# Minibinder mutations against a Desulfocurvibacter africanus DUF2267 protein

The target is a DUF2267 domain-containing protein from Desulfocurvibacter africanus.

Target sequence: MRYDAFLQDVRDRLQPGERDMAETAVAATLAALGVALSKEGRADLAPQLPKELKAHFSAGLENGLDTAELFLARVAQTMNLDTTAVEPMVSAVMAALRDAVSEGALRNALSTLPPDYNRILGLESQGPARGAMP

Starting minibinder sequence: DDDDELEEIFERLGGVSEKQKKILRKFYKKYSKNFSPSEIFSLLYVLLLALHALEKAEDDEDAKKAAKFYLKIAKKFIKKAKKAAAKQ

Predicted starting complex, target first:
Amino acid sequence: MRYDAFLQDVRDRLQPGERDMAETAVAATLAALGVALSKEGRADLAPQLPKELKAHFSAGLENGLDTAELFLARVAQTMNLDTTAVEPMVSAVMAALRDAVSEGALRNALSTLPPDYNRILGLESQGPARGAMP
Amino acid sequence: DDDDELEEIFERLGGVSEKQKKILRKFYKKYSKNFSPSEIFSLLYVLLLALHALEKAEDDEDAKKAAKFYLKIAKKFIKKAKKAAAKQ
């Protein structure tokens, strides 16, 4: 997928007053993911991303983000917004990632994250299997 | 004692080379008194992202763009902190 198409997908998912922040939301979210994901998860996703987005993954390497709260805090601080304001932006970037990369690679990469990430990253039960009962 | 706080920041940041520590230490010394503890951490985090991107910028135009992006954010943080300090 091309970078311009990815950015437009994110912009389309944001409120009209937020659309100017799409590039910053992408950069901040990808950098935070680059820290939070395992080496294997990053290696699975990076080849499927536009080259411009890979640069943010690489910039985030070797940072220790332990919790979803820290993840949101870093996105919020990078964007100079409250954490509540960045949640829908993180959600929009994650939705665009689902459009850009294979479902299997994304699911595998995100599977190593603690459960407190599930809501903010849009981690859902598995699709047709219906095995995702509590 | 400033060294203790900065060392804790380097541990929390992770993946900070000695070359990068030298650069971040200069920014810490210059700006730390203008920032709260969380704000100085945020500045150094964004600068570290810029430094990581710059290491690849020689052969990667996208890494160069990412570095410029992070440096712009760092400049905004510094400008905001200086404005707050000028009030009091």

All structures and binding effects described here are computed, not measured.

## Glu8→Ala

Glu8→Ala is predicted to be neutral, so the starting design remains the current lead. Neither side chain makes lasting contact with the target from this spot in the binder's first helix, which probably explains why the charge is dispensable.

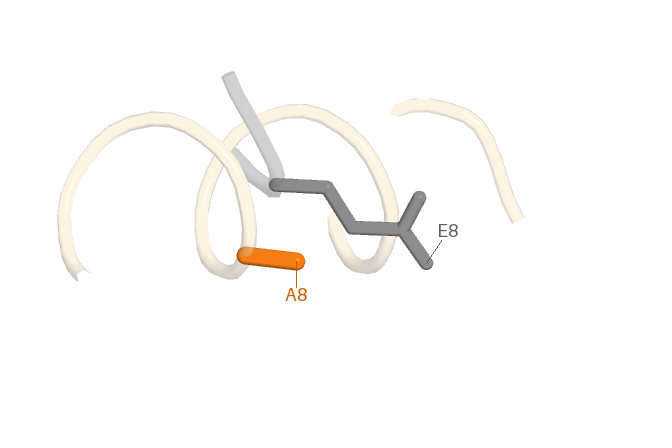
Glu8→Ala, with no target residue near enough to draw; close-ups show the old side chain in gray, the new one in orange and target residues in blue. Here and below, any dashes link polar atoms that lie close in one sampled model; the text follows the consensus of the predictions, so the two can differ.

## Ser38→Lys

Ser38→Lys comes out level with the current lead in the prediction and is not kept. In helix 3, the serine has no stable target contact, and the longer lysine only grazes target Gln77. Binder His52 and Ala66 pick up contacts with target Leu61 and Ala55, respectively, without a net advantage.

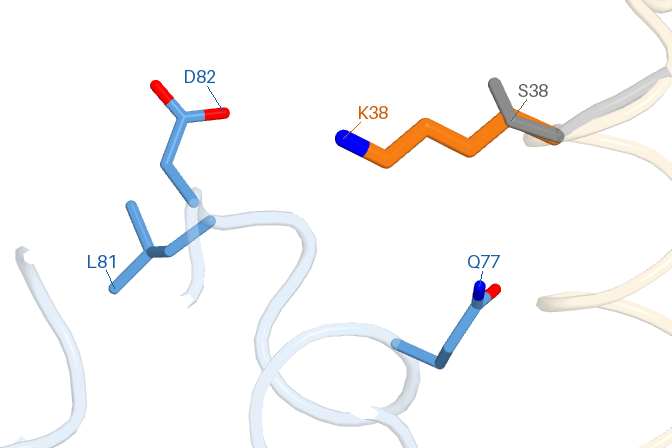
Ser38→Lys near target Gln77, Leu81 and Asp82, with the old binder superimposed on the new pose.

## Asp62→Ile + Phe77→Leu

Asp62→Ile + Phe77→Leu is predicted to be neutral, leaving the current lead in place. In helix 4, binder Asp62 lies against target Lys51 and the like-charged Glu52; isoleucine keeps only the Lys51 contact. Leu77 loses the phenylalanine's faint contact with target Gln77 and Thr78. Any relief of charge repulsion may be small or offset by these losses.

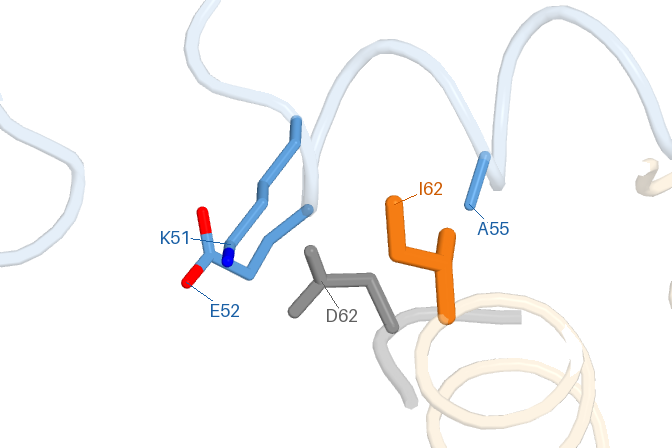
Asp62→Ile beside target Lys51, Glu52 and Ala55.

## Tyr45→Gln + Tyr70→Arg

Tyr45→Gln + Tyr70→Arg falls far behind in the prediction and is dropped. In the current lead, Tyr45 of helix 3 rests against target Arg74, while Tyr70 of helix 4 lies against target His56 and Ala59 and hydrogen-bonds to the histidine. With both rings replaced by flexible polar chains, the binder has no reliable placement. Either loss could be responsible.

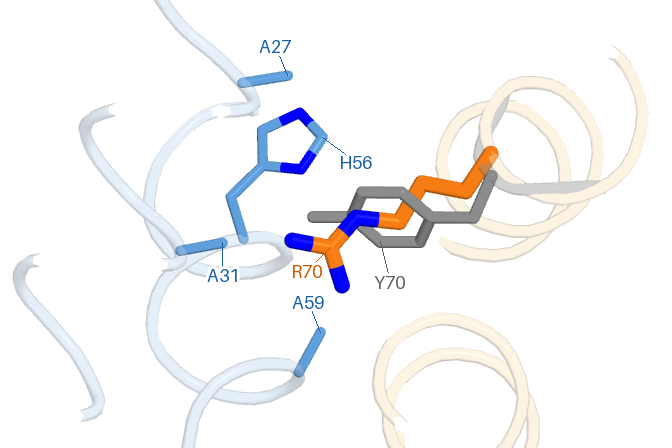
Tyr70→Arg near target Ala27, Ala31, His56 and Ala59, with the variant superimposed on the current lead's pose.

## Tyr45→Met

On its own, Tyr45→Met is predicted to be strongly deleterious, and it is discarded. The modelled complex again becomes uncertain. Methionine is hydrophobic but lacks the flat aromatic face that suits an arginine such as target Arg74. This suggests that the site needs the tyrosine's shape or hydroxyl as well as nonpolar bulk.

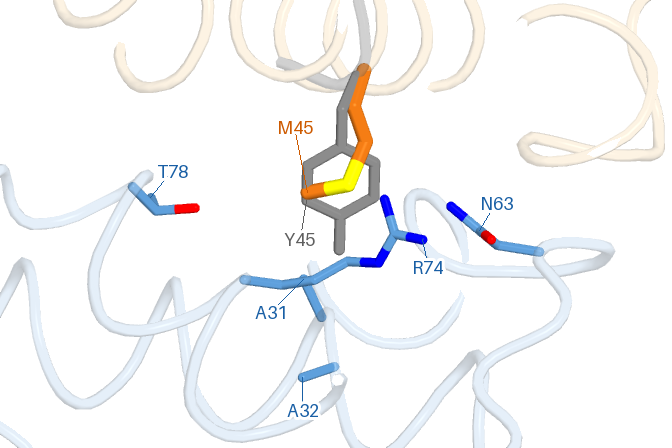
Tyr45→Met among target Ala31, Ala32, Asn63, Arg74 and Thr78, with the variant overlaid on the current lead's pose.

## Phe41→Ala

Phe41→Ala comes out ahead in the prediction and becomes the current lead. The phenylalanine in helix 3 has no persistent target contact, and the alanine just brushes target Gln77. So small a contact does not explain the gain, though removing the ring may let the helix settle more easily against the target.

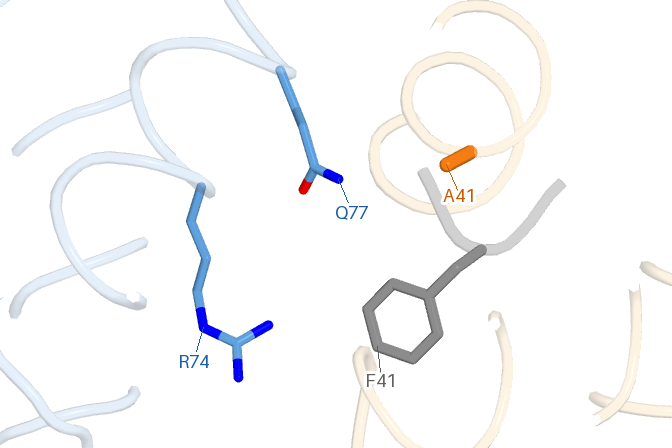
Phe41→Ala near target Arg74 and Gln77.

## Ala66→Leu + Lys80→Tyr

For Ala66→Leu + Lys80→Tyr, the predicted effect is strongly deleterious, and neither mutation is kept. Both lie in helix 4, where Ala66 sits against target Ala55 and Lys80 skims target Asn80. The variant cannot be placed with confidence. Leucine may crowd the close alanine-to-alanine fit, but the new tyrosine could also be at fault.

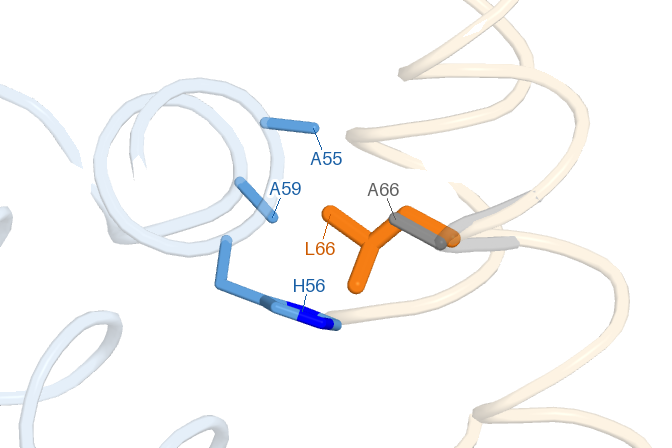
Ala66→Leu near target Ala55, His56 and Ala59, with the variant overlaid on the current lead's pose.

## Ser42→Asn + Ala63→Leu + Ala85→Lys

Ser42→Asn + Ala63→Leu + Ala85→Lys is predicted to be beneficial, and all three mutations join Ala41 in the current lead. In helix 3, Asn42 keeps the serine's contact with target Gln77 and adds a hydrogen bond to target Asn80. In helix 4, Leu63 settles against target Ala55, which the alanine hardly reached. Position 85 stays clear of the target. The amide's hydrogen bond and the added nonpolar contact are both plausible contributors, but this variant cannot separate them.

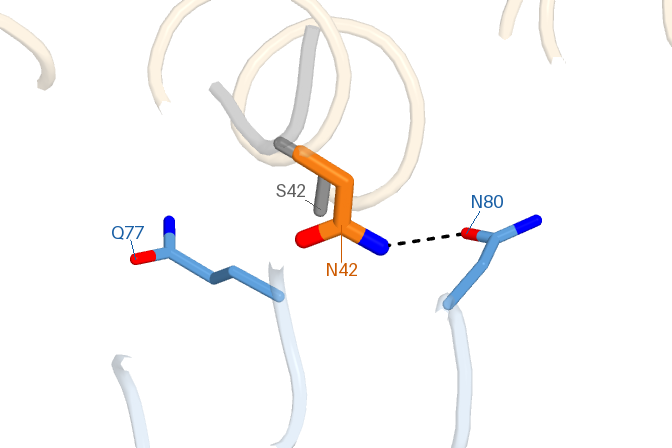
Ser42→Asn beside target Gln77 and Asn80.

## Arg12→Ser + Ile73→Arg

Arg12→Ser + Ile73→Arg ties with the current lead in the prediction and is not adopted. Position 12 in helix 1 grazes target Arg74 with either side chain. In helix 4, Arg73 turns the isoleucine's marginal contacts into packing against target Thr24 and a hydrogen bond to the backbone of target Thr78. The cost of taking a charged group out of water may cancel the benefit.

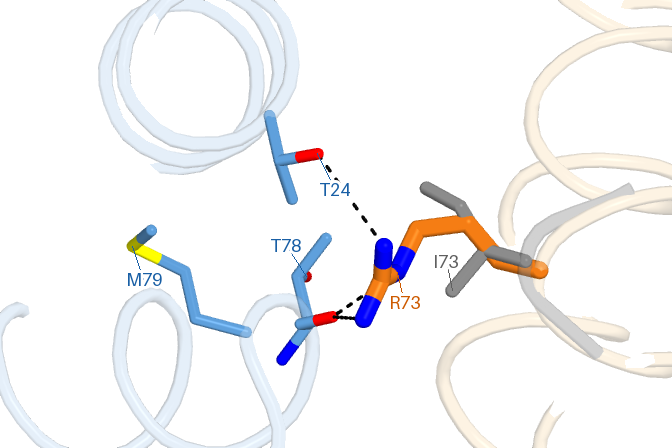
Ile73→Arg near target Thr24, Thr78 and Met79.

## Leu49→Ile + Ala53→Glu + Tyr70→Phe

Leu49→Ile + Ala53→Glu + Tyr70→Phe comes out far behind in the prediction and is set aside. In the current lead, Leu49 meets target Ala31, Ala53 lightly touches target Ala59, and Tyr70 lies against target His56 and Ala59. The variant has no dependable binding geometry. Isoleucine changes the branching, glutamate brings charge to a nonpolar patch, and phenylalanine lacks the hydroxyl for hydrogen bonding to His56. Any of these could matter.

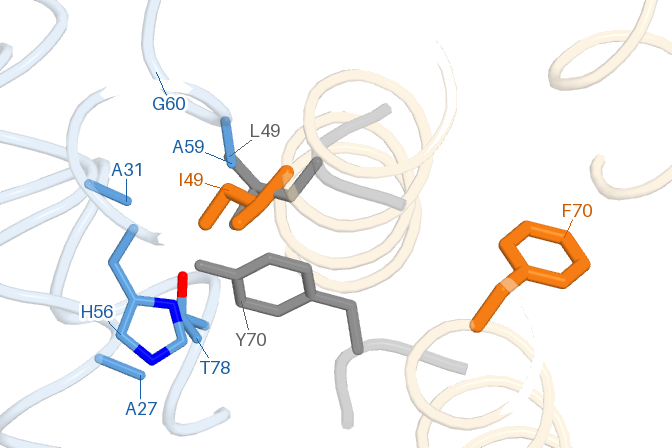
Leu49→Ile + Tyr70→Phe among target Ala27, Ala31, His56, Ala59, Gly60 and Thr78, with the variant superimposed on the current lead's pose.

## Glu39→Ser + Asn42→Gln + Val46→Gly

Glu39→Ser + Asn42→Gln + Val46→Gly, all in helix 3, is predicted to be strongly deleterious and is not retained. Ser39 gives up a faint contact with target Asn80. Gln42 still meets target Gln77 but loses the hydrogen bond to Asn80, and Gly46 loses the valine's contact with target Thr78. Farther along, binder His52 no longer bonds to the backbone of target Ala59. The whole helix may sit less well, particularly as glycine tends to destabilize helices.

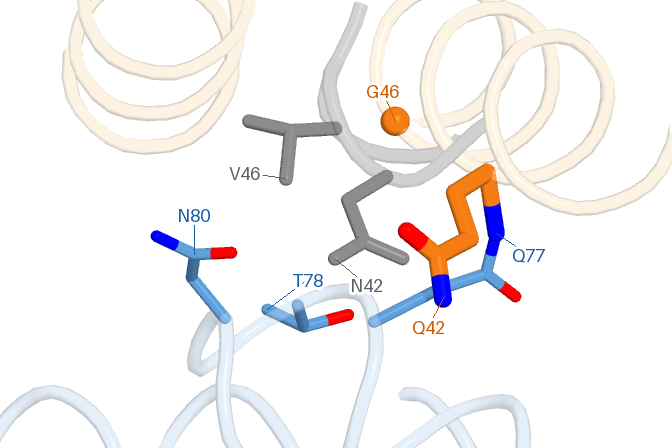
Asn42→Gln + Val46→Gly beside target Gln77, Thr78 and Asn80.

## His52→Asn + Ala53→Leu

The prediction puts His52→Asn + Ala53→Leu ahead, making this variant the current lead. In helix 3, Asn52 preserves the hydrogen bond to the backbone of target Ala59 while shedding the histidine's packing against Ala59 and Leu61. Leu53 covers target Ser58 and Ala59, where alanine made only slight contact. Binder Tyr70 also gains packing and a hydrogen bond at target Ala27, the latter to its backbone. The pair seems to allow a closer fit, though neither mutation can be credited alone.

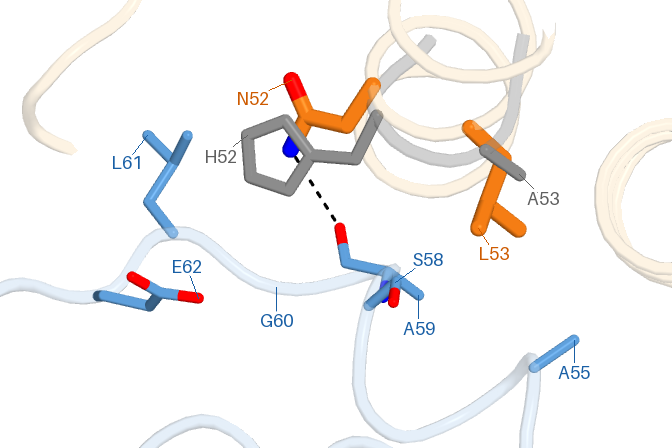
His52→Asn + Ala53→Leu near target Ala55, Ser58, Ala59, Gly60, Leu61 and Glu62.

## Lys83→Ala

Lys83→Ala is neutral in the prediction, so the current lead keeps its lysine. The position lies near the end of helix 4, and neither residue engages the target, consistent with the lack of effect.

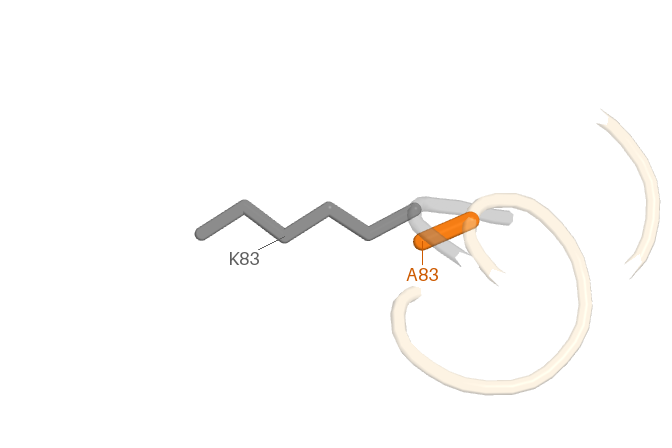
Lys83→Ala, with no target residue within drawing range.

## Phe77→Met

With Phe77→Met, the binder comes out even in the prediction, and the current lead stands. By now Phe77 in helix 4 rests against target Met79 and Asn80. Methionine retains only the Asn80 contact, suggesting that the ring is not essential here.

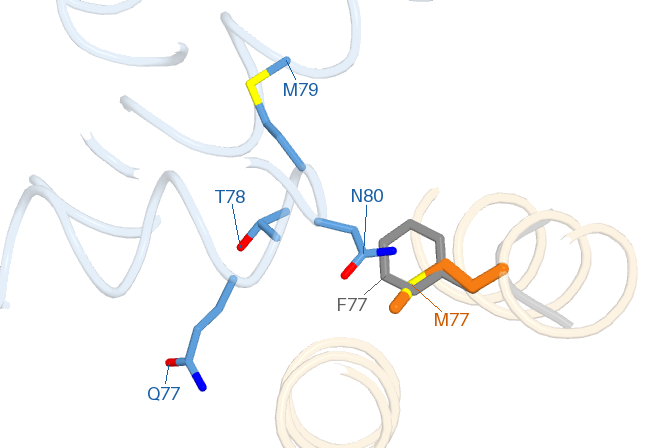
Phe77→Met beside target Gln77, Thr78, Met79 and Asn80.

## Asn42→Gly

Asn42→Gly is predicted to be deleterious and is not kept. Glycine loses the hydrogen bond to target Asn80 and scarcely reaches target Gln77, and binder Tyr45 loses its own Gln77 contact. A new hydrogen bond from the binder's Arg12 backbone to target Arg74 and contact between binder Leu49 and target Ala31 do not compensate. This single mutation supports a role for the asparagine, although glycine's flexibility may add to the penalty.

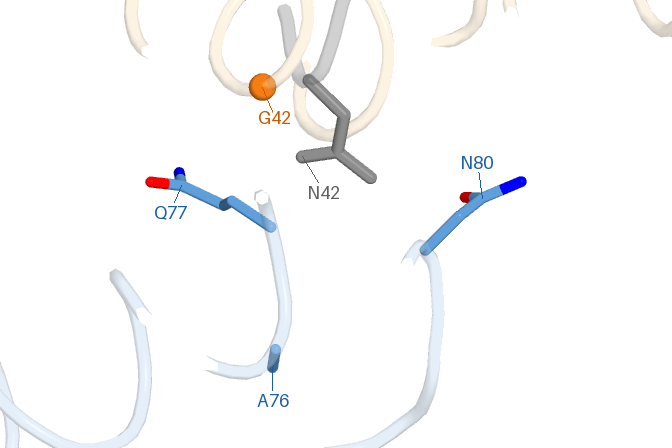
Asn42→Gly near target Ala76, Gln77 and Asn80.

## Val46→Thr

The predicted effect of Val46→Thr is neutral, and valine stays. Threonine has a similar branched shape but is more polar, and it trades the valine's packing against target Thr78 for light contact with Gln77 and Thr78. Binder Ile73 meanwhile gains contact with target Thr24. The site appears to tolerate some polarity at this size.

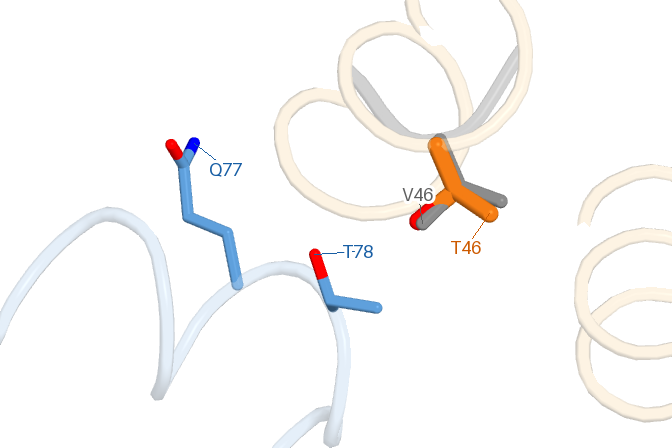
Val46→Thr beside target Gln77 and Thr78.

## Leu13→Met + Tyr45→Lys + Ala66→Arg

Leu13→Met + Tyr45→Lys + Ala66→Arg lands far behind in the prediction and is dropped. In the current lead, Leu13 grazes target Asn63, Tyr45 lies against target Arg74 and Gln77, and Ala66 skims target Ala55 and His56. No trustworthy arrangement emerges for the variant. Losing the tyrosine may be enough, as it is with methionine at 45. Lysine would also put positive charge beside Arg74, and arginine may be too large for position 66.

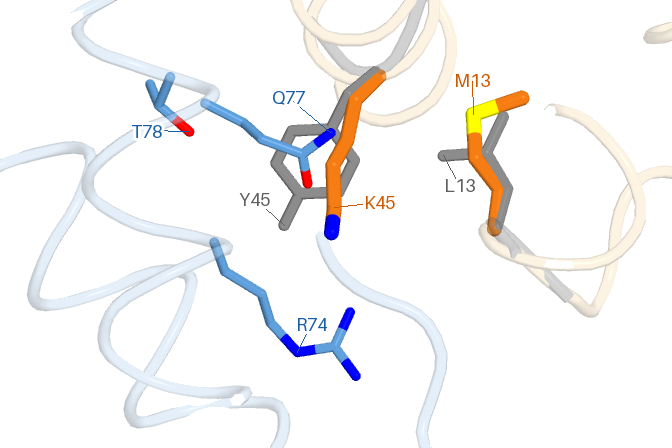
Tyr45→Lys + Leu13→Met with target Arg74, Gln77 and Thr78, the variant overlaid on the current lead's pose.

## Leu49→Tyr + Asn52→Glu

Leu49→Tyr + Asn52→Glu is predicted to be strongly deleterious, and the current lead is unchanged. Tyr49 exchanges the leucine's packing against target Ala59 for glancing contact with Ala31 and Val35. Glu52 only brushes target Leu61 and loses the hydrogen bond to the Ala59 backbone, perhaps because a carboxylate cannot donate one as asparagine and histidine can.

Binder Leu53 and Lys56 both lose hold of target Ser58, and binder Leu63 leaves target Ala55. New contacts from binder Asn42, Leu53 and Phe69 to target Asn80, Leu61 and His56, respectively, suggest a shifted interface that does not make up the loss.

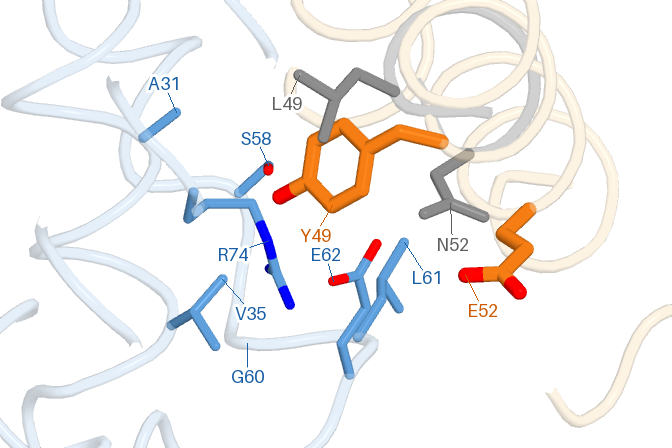
Leu49→Tyr + Asn52→Glu among target Ala31, Val35, Ser58, Gly60, Leu61, Glu62 and Arg74.

## Final design

The best design carries Phe41→Ala + Ser42→Asn + His52→Asn + Ala53→Leu + Ala63→Leu + Ala85→Lys. It comes out far ahead of the starting design in the prediction, with a confidently modelled interface.

Final sequence: DDDDELEEIFERLGGVSEKQKKILRKFYKKYSKNFSPSEIANLLYVLLLALNLLEKAEDDEDLKKAAKFYLKIAKKFIKKAKKAKAKQ

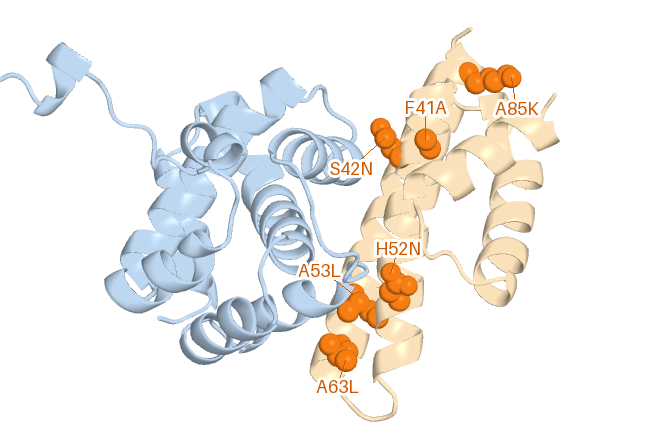
The whole final complex, with the target in pale blue, the binder in pale orange and side chains that differ from the start as orange spheres.

## What the target wants from a binder

The predictions favor an interface built on binder helices 3 and 4. The clearest requirement is Tyr45 against target Arg74 and Gln77, since every variant replacing it falls far behind. Tyr70 also appears to be an anchor, lying against target Ala27, His56 and Ala59 and hydrogen-bonding to His56 and the Ala27 backbone, though it is never mutated alone.

Around target Ala55, Ser58 and Ala59, the favored design places leucines at binder positions 49, 53 and 63 and a small alanine at 66. Short amides suit the neighboring loop and backbone sites: binder Asn42 bonds to target Asn80, and binder Asn52 to the Ala59 backbone. Binder Lys56 adds a bond to the target's Ser58 backbone, and binder Phe69 covers target Glu23, Thr24 and Ala27. Alanine is preferred over phenylalanine at binder position 41.

There is more freedom at binder position 46, which takes valine or threonine near target Thr78, and at 77, which takes phenylalanine or methionine near target Asn80. The mutations tried at binder positions 8, 38 and 83 make little predicted difference.

The predictions argue against replacing Tyr45 with a flexible chain or Asn42 with glycine. Less certainly, because the evidence comes from combined mutations, they disfavor replacing Leu49 or Tyr70, glycine at 46, glutamate at 52 or 53, and large side chains at 66.